Editing a minibinder against a Bacillaceae nucleoside deaminase

The target was a nucleoside deaminase from Bacillaceae, possibly one domain of a larger protein. The site was a surface formed by its N-terminal helix, a neighbouring strand, and the loops and helices that follow that strand.

Target sequence: MAEEHQKWMEICVQMAEDNVKAGQLPFAAIVVKEGEAAAYGVNDGKAVYDPTAHGEIRAIQKAGAKLQTTDLSGCVLYTNCEPCPMCLGAVYWSGIKEVHYGLSIEQQAEFDTYPKEMYEEFQLPPEKRKVHRNDWSGSVNGKVPFQKIKQD

Starting binder, with 70 residues and three helices: SYLEEAIELKKKYDKGDLDDKDAAKLIVLVEALANEQAKRERKGETDKKLDKKVKKVIKEGEEVLEEYLS

Structure prediction before any mutation:
């Protein structure tokens, strides 16, 4: 078990390094099911102009497509860097409950402080955050789509 | 080159010798080739002969990965 996790973690770090050599950011991830890789993902956001194309997001998307399910609760995620808040949200939505990483958010801050700053930002009261939220629930009926599902 | 490396990993797969580390490398190579091709197309810097070869190697690499993961 520890030997298997070590193997996947070493592969992730190497993938991230190779990704940098290919002109992309140093991020990679692998989704594993029952000891076998279900999907590999690298950060390719520069190439496809996608600010959400993190290695974890790519790996989760591909694993869902491969396994033909949105429920990845039996899978393990290996990633070279601790997931940022976006990727952690994706982990939660996928049902994955086990994540292994090789560099913590705090350690990563030596190279890139943004993931740490984002975690700190989400702890602030909404009115102090950089992204302003505007509530239109008093003038539009957001329940209608949800009510449509219940009718069927 | 990325092209040559991807071709070599395809050969390794055909011999039944591809492992998890190789598959991970192939992913990176296929993505790199696809990104370089897309960049050339956006800039209008295409080469008909190179483009055809690159697209073939990408397709073959993707097929290897699909089979390896199945």
């Amino acid at each position: 078990m520890a030997e298997e996790h070590q193997k996947w973690m070493e592969i992730c770090v190497q993938m991230a390094e190779d990704n940098v050599k290919a002109g992309q950011l140093p991020f990679a991830a692998i989704v594993v099911k029952e000891g076998e890789a279900a999907a590999y993902g690298v950060n390719d956001g520069k190439a496809v102009y996608d600010p959400t194309a993190h290695g974890e997001i790519r790996a989760i998307q591909k694993a869902g497509a491969k396994l033909q399910t949105t429920d990845l609760s039996g899978c393990v995620l290996y990633t070279n860097c601790e997931p940022c808040p976006m990727c952690l949200g994706a982990v939660y939505w996928s049902g994955i409950k086990e994540v292994h990483y090789g560099l913590s958010i705090e350690q990563q801050a030596e190279f890139d402080t943004y993931p740490k700053e984002m975690y700190e930002e989400f702890q602030l009261p909404p009115e102090k955050r950089k992204v302003h939220r505007n509530d239109w629930s008093g003038s539009v009926n957001g329940k209608v789509p949800f009510q449509k599902i219940k009718q069927d | 080159s990325y092209l040559e490396e991807a071709i070599e990993l395809k050969k390794k797969y055909d011999k039944g010798d591809l492992d998890d580390k190789d598959a991970a490398k192939l992913i990176v190579l296929v993505e790199a080739l696809a990104n370089e091709q897309a960049k050339r197309e956006r800039k209008g810097e295409t080469d008909k002969k190179l483009d055809k070869k690159v697209k073939k190697v990408i397709k073959e690499g993707e097929e290897v990965l699909e089979e390896y993961l199945s």

Every structure and binding outcome here was computed, and none was measured.

In the starting model, the binder's second helix made most of the contacts. Binder A23, A24 and I27 lay against target Y40, while A24 and V28 touched target M15. Binder D20 and E31 formed salt bridges with target K7 and K62, respectively. From the flanking helices, binder Y2 reached target K21 and A22, and binder L69 rested on target A37 and Y40. A script made each mutant from the best design so far, called the reference below.

The E31→D/N35→Y mutant was predicted to bind less avidly than the reference. On the second helix, binder D31 still touched target V42 and stayed near the negative charge of target D44, but it lost the salt bridge to target K62. Binder Y35 lay on target A47, as the asparagine had. Aspartate is a methylene shorter than glutamate, so it may have kept the repulsion while falling short of the attraction, although the tyrosine could also have contributed.

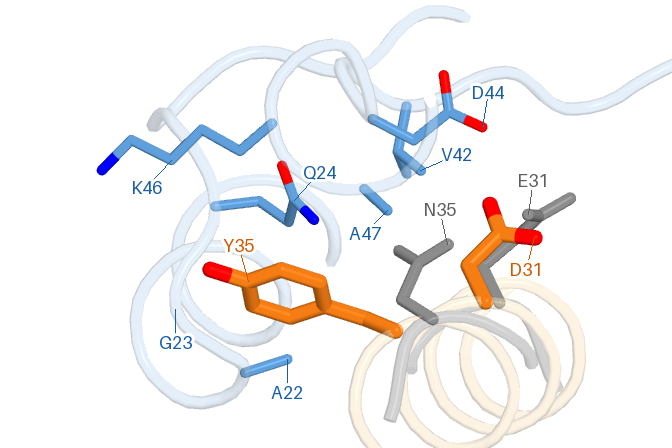
E31→D/N35→Y near target V42, D44 and A47, with old side chains in gray, new ones in orange and target residues in blue. Only one of the repeated predictions is pictured each time, with dashes for its possible hydrogen bonds; the description keeps to bonds found in a majority of the models.

With K21→T/A24→M/N35→V/R42→V applied, predicted binding fell sharply. The mutant could not be placed reliably on the target, so only the old contacts offered clues. Binder A24 had fitted against target M15 and Y40, where methionine may have been too bulky. Valine at binder position 42 also could not supply the arginine's side-chain hydrogen bond to target Y49. Neither explanation was tested separately.

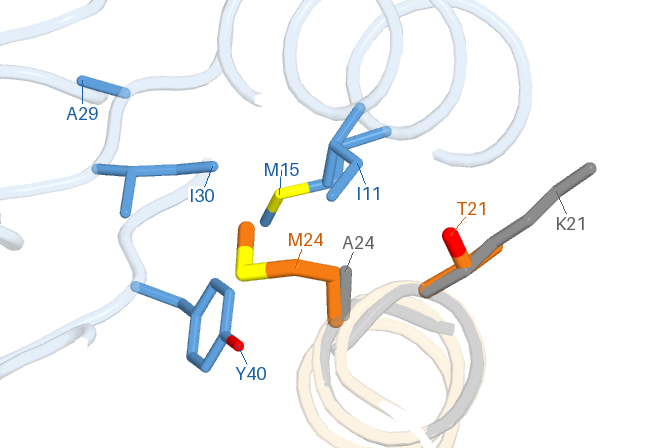
A24→M/K21→T overlaid on the earlier design's pose, with target I11, M15 and Y40.

The single edit V28→R seemed to hurt modelled binding badly. Binder V28, in the middle of the second helix, had packed against target M15 and D18, and with arginine there no dependable pose emerged. A nearby aspartate can make arginine look attractive, but a salt bridge needs suitable geometry. The likelier reading was that a long, charged side chain did not fit where a compact hydrophobic one had covered the methionine.

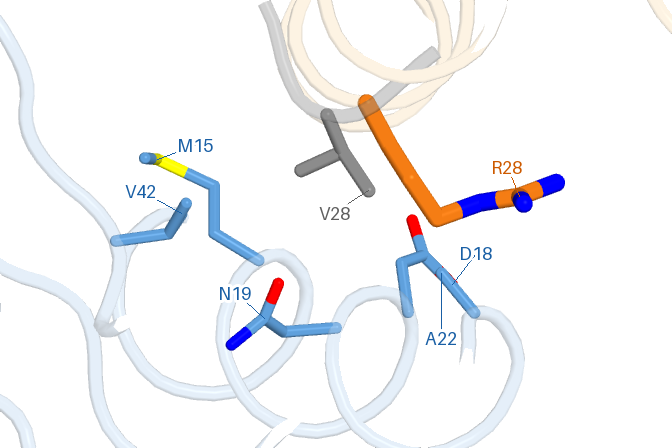
V28→R among target M15, D18, N19, A22 and V42.

Next to the reference, D20→L/V28→N was computed to bind far worse, and its position on the target was uncertain. Leucine removed the charge that had paired binder D20 with target K7, while asparagine put a polar amide where binder V28 had met target M15. Burying an amide without hydrogen-bond partners is generally costly, so either edit could have been responsible.

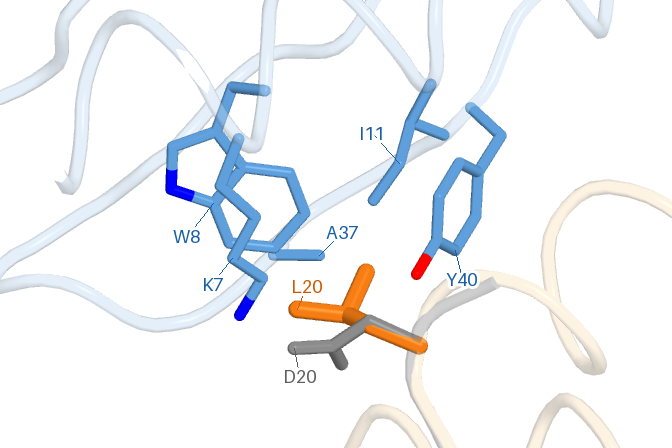
D20→L superimposed on the earlier design's pose, beside target K7, W8 and Y40.

The S1→N mutant was expected to bind about as well as the reference. Neither serine nor asparagine made a lasting target contact from the binder's N-terminus, which probably explained why exchanging these small polar residues mattered so little. The starting design remained the reference.

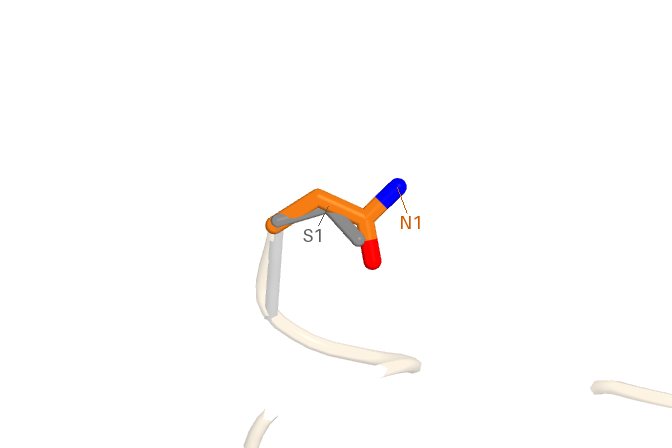
S1→N on the binder, with no target residue near enough to draw.

When K12→A/D19→N/R42→E/L69→F was applied, predicted binding went up, and this mutant became the reference. Near the end of the third helix, binder F69 packed on target W8, I11 and Y40, whereas leucine had lain on A37 and Y40. A phenyl ring plausibly suited that aromatic and aliphatic patch. Binder positions 12 and 19 had no steady contact before or after, and E42 gave up the arginine's hold on target Y49.

The pose also shifted. Binder K21 and A24 met target Q14, and binder I27 reached target M15. Meanwhile binder D20 stopped packing on target K7 and W8, and binder Y2 lost its hydrogen bond to the backbone of target K21. With so much changing together, the gain could not be assigned to the phenylalanine alone.

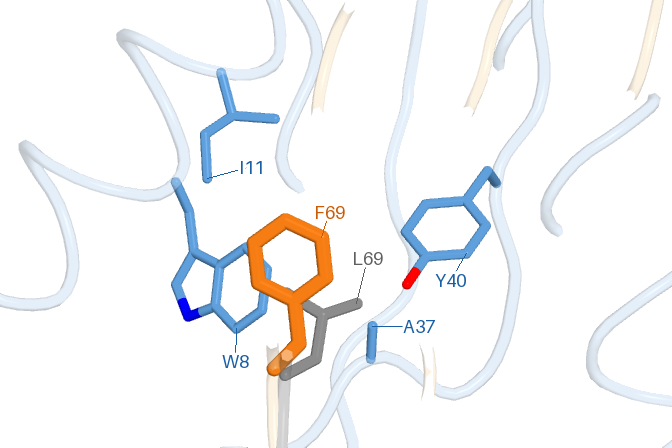
L69→F with target W8, I11, A37 and Y40, the old binder laid onto the new pose.

I27→F/N35→R appeared to do heavy damage to computed binding, although both new side chains touched more of the target. Binder F27 kept target M15 and Y40 and added G41, V42 and K62. Binder R35 reached target Q24 but lacked the hydrogen bond that N35 made to target D44 in the reference. The binder moved, losing its packing on target Q14 and the contact between its E31 and target V42. The larger residues may have pushed the helix out of a better fit.

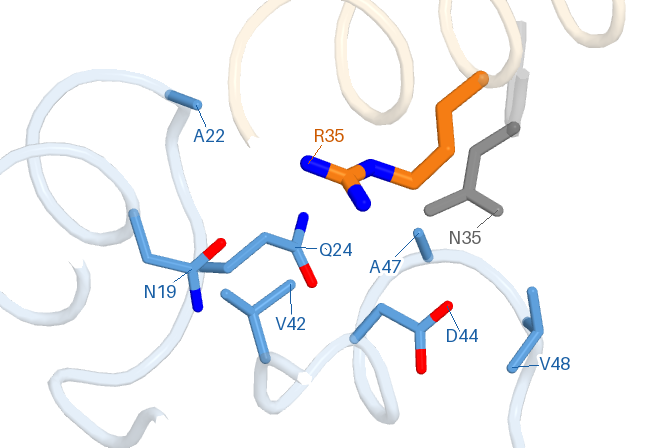
N35→R with nearby target residues including Q24, D44, A47 and V48.

Compared with the reference, K21→S/I27→L was predicted to bind much worse and gave no trustworthy pose. Binder K21 had rested on target Q14, and binder I27 on target M15 and Y40. Leucine is about as hydrophobic as isoleucine but branches farther from the backbone, so shape may have mattered at position 27. Shortening the lysine was another possible cause.

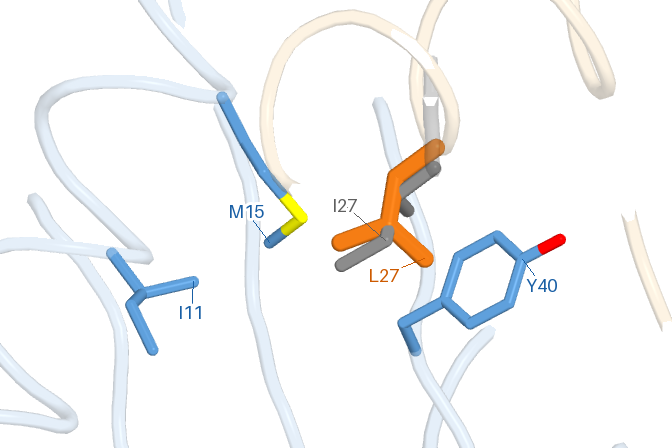
I27→L beside target I11, M15 and Y40.

The A34→K/L65→I mutant was predicted to bind more avidly than the reference, and both edits were carried forward. On the third helix, binder L65 had only grazed target Y40, whereas I65 packed against it. Binder K34, like the alanine before it, had no persistent target contact. Elsewhere, binder V28 gained target N19, and binder N35 stopped packing on target D44 but kept its hydrogen bond. A closer fit on the tyrosine ring was the most visible explanation, though the edits were not separated.

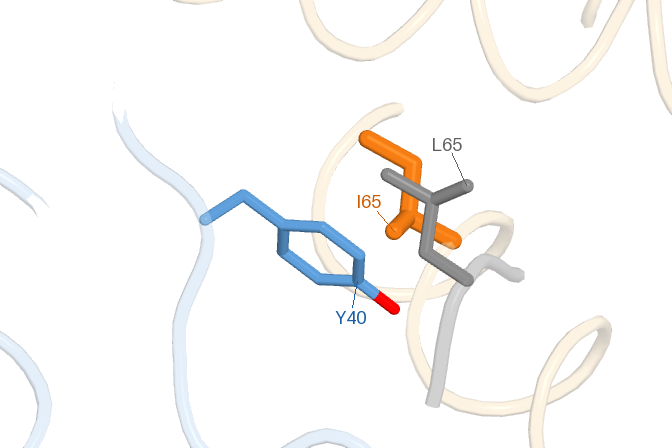
L65→I next to target Y40.

With N35→S/I65→A in place, modelled binding dropped steeply. Binder N35 had hydrogen-bonded to target D44 and packed on target A47 and V48, all of which serine scarcely reached. Binder A65 still touched target Y40 and made a backbone hydrogen bond to it, but offered less nonpolar surface. Binder K34 also came close to the like charge of target K62. Trimming either side chain could have loosened the interface.

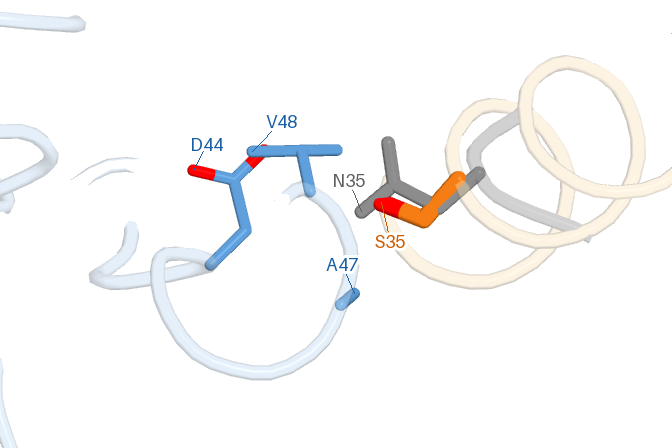
N35→S facing target D44, A47 and V48.

K48→D seemed not to matter for predicted binding and was not kept. This position on the binder's third helix made no steady contact with either residue in place, so the charge reversal presumably had little to act on. Binder V28 lost its contact with target N19 at no evident cost.

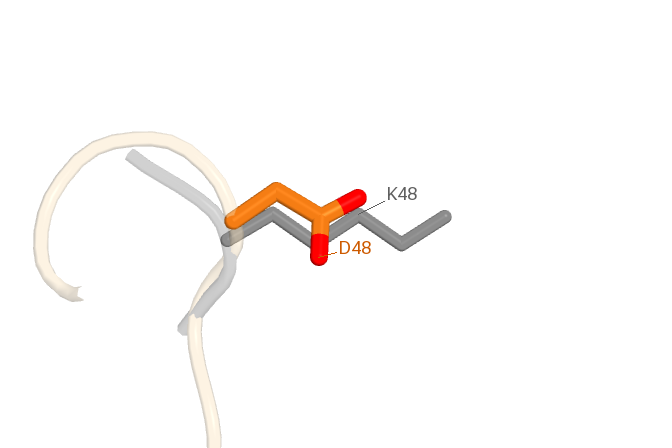
K48→D on the binder, with no target residue within drawing range.

Against the reference, I65→P was computed to bind worse. The proline still packed on target Y40, but binder F69 lost that tyrosine, binder N35 lost target V48, and binder K34 approached target K62. Proline lacks the backbone NH used in helical hydrogen bonding, so it may have distorted the end of the third helix and displaced F69 a turn later.

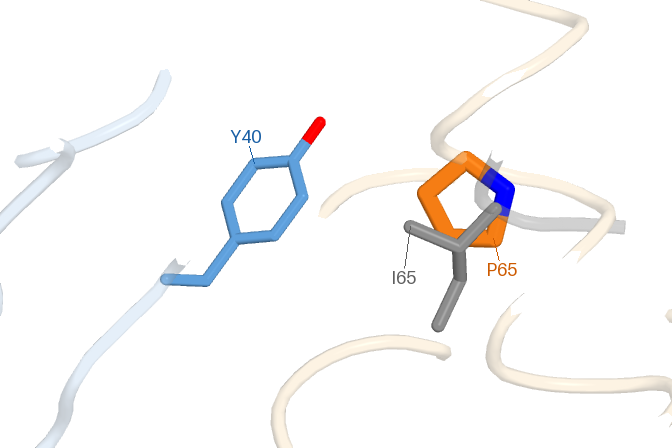
I65→P alongside target Y40.

The K25→I/I27→W/E31→R/K39→G mutant was expected to bind far less avidly than the reference, and no reliable complex was obtained. Each edit replaced a contact residue on the second helix. Binder K25 had lain on target D18, and binder K39 had hydrogen-bonded to the backbone of target A47. Tryptophan may have crowded target M15 and Y40, and arginine put a positive charge where binder E31 had paired with target K62. Any of these changes might have contributed.

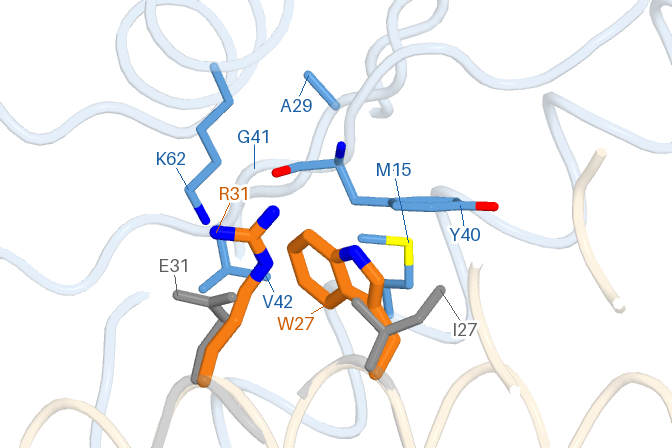
E31→R/I27→W placed on the earlier design's pose, with target M15, Y40, V42 and K62.

Once Y2→F/I27→K was introduced, predicted binding went far down and the pose became uncertain. Phenylalanine lacked the hydroxyl of binder Y2, which in the reference hydrogen-bonded to the backbone of target A22. Lysine brought a charge to the largely nonpolar contact with target M15 and Y40. That looked like the greater chemical mismatch, but the pair of edits could not establish it.

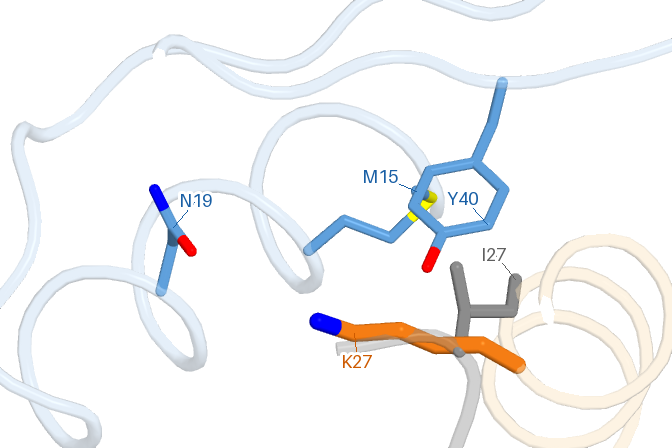
I27→K near target M15, N19 and Y40.

I27→V/V28→Y/K39→N/E66→Q looked very harmful to computed binding and left no convincing placement. The edits shrank binder I27 and enlarged its neighbour V28, perhaps spoiling their joint fit over target M15. Asparagine may also have been too short to replace binder K39 at target A47. Binder E66 had only brushed target K66, making that edit a less obvious suspect.

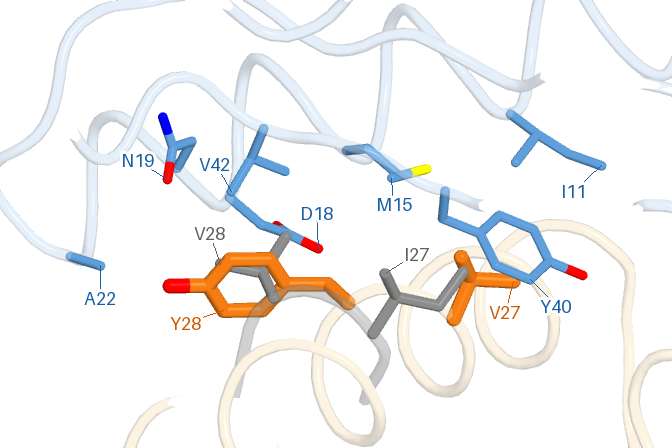
V28→Y/I27→V with target M15, D18, N19 and Y40.

Next to the reference, D20→E/K21→E/E31→A/N35→E was modelled as a far weaker binder, with no settled pose. Alanine could not maintain the salt bridge from binder E31 to target K62. Glutamate at binder position 35 replaced a hydrogen-bond donor with a negative charge beside target D44, and the lysine that had lain on target Q14 also became acidic. Poor charge matching was a reasonable inference for the set as a whole.

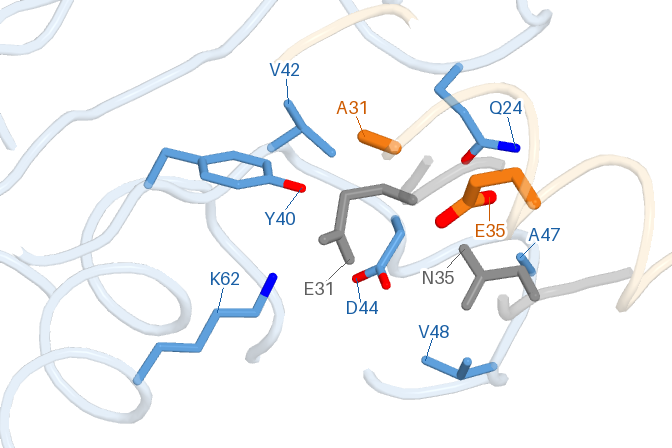
N35→E/E31→A among target V42, D44, A47 and K62.

The A32→V mutant was predicted to bind more avidly than the reference and replaced it. Binder A32, on the second helix, had made no steady contact, and valine only just reached target A22. Binder D20 gained packing on target I11, while binder Y2 lost its hydrogen bond to target A22, V28 lost target N19, and E31 lost target V42. The gain belonged to this single edit, but the contacts did not clearly explain it. A little extra nonpolar bulk may have adjusted how the helix sat.

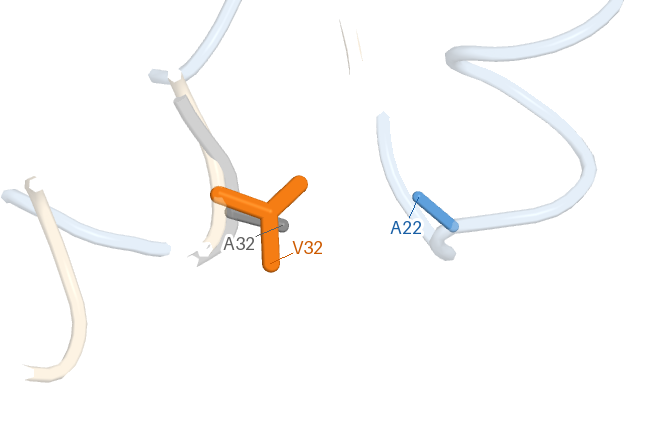
A32→V beside target A22.

With D20→L/K21→R/K25→L/E31→K applied, expected binding fell a long way, and the binder could not be positioned with confidence. Binder D20, K21 and K25 had lain along the target's first helix, on I11, Q14 and D18, respectively. Lysine at binder position 31 would also have turned the attraction to target K62 into repulsion. That fitted the earlier losses among mutants lacking E31, although none changed it alone.

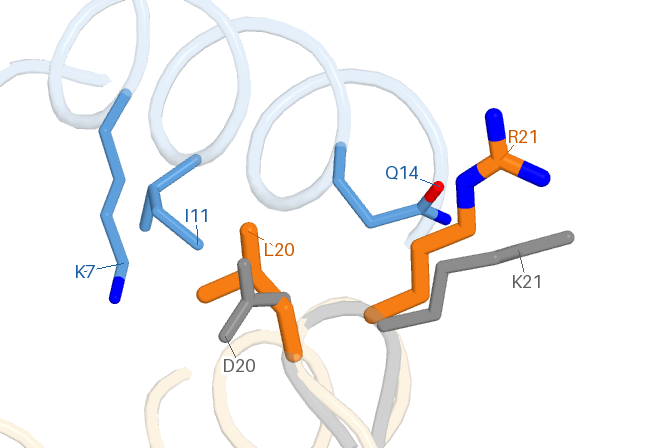
K21→R/D20→L laid onto the earlier design's pose, near target K7, I11 and Q14.

The best design overall carried K12→A/D19→N/A32→V/A34→K/R42→E/L65→I/L69→F. It was predicted to bind far better than the starting design, and its interface was modelled with confidence.

Final sequence: SYLEEAIELKKAYDKGDLNDKDAAKLIVLVEVLKNEQAKREEKGETDKKLDKKVKKVIKEGEEVIEEYFS

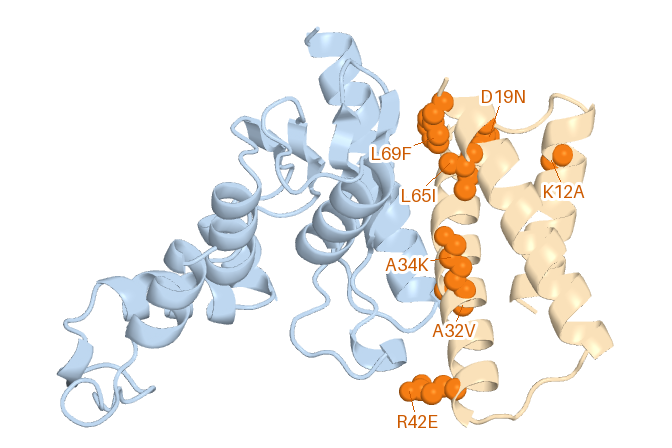
The whole final complex, with the target in pale blue, the binder in pale orange and side chains that differ from the start as orange spheres.

For this target, the predictions favored compact hydrophobic residues at the centre of the binder's second helix, with I27 on target M15 and Y40, V28 on target M15 and D18, and valine over alanine at position 32. On the third helix, they favored designs with binder I65 against target Y40 and an aromatic F69 against target W8 and I11. Around that core, the preferred designs kept an acid long enough to reach target K62 (binder E31), a neutral amide beside target D44 (binder N35), and a long hydrogen-bond donor for the backbone of target A47 (binder K39). Binder Y2, K21, a small A24 and K25 lined the target's first helix.

The clearest things to avoid, each predicted from a single edit, were arginine at binder position 28 and proline at 65. Combined edits also argued, less directly, against changing the size, shape or charge of binder I27, shortening or reversing the acid at 31, and replacing N35. Binder positions 1 and 48, away from the interface, tolerated the polar swaps tried with no predicted benefit.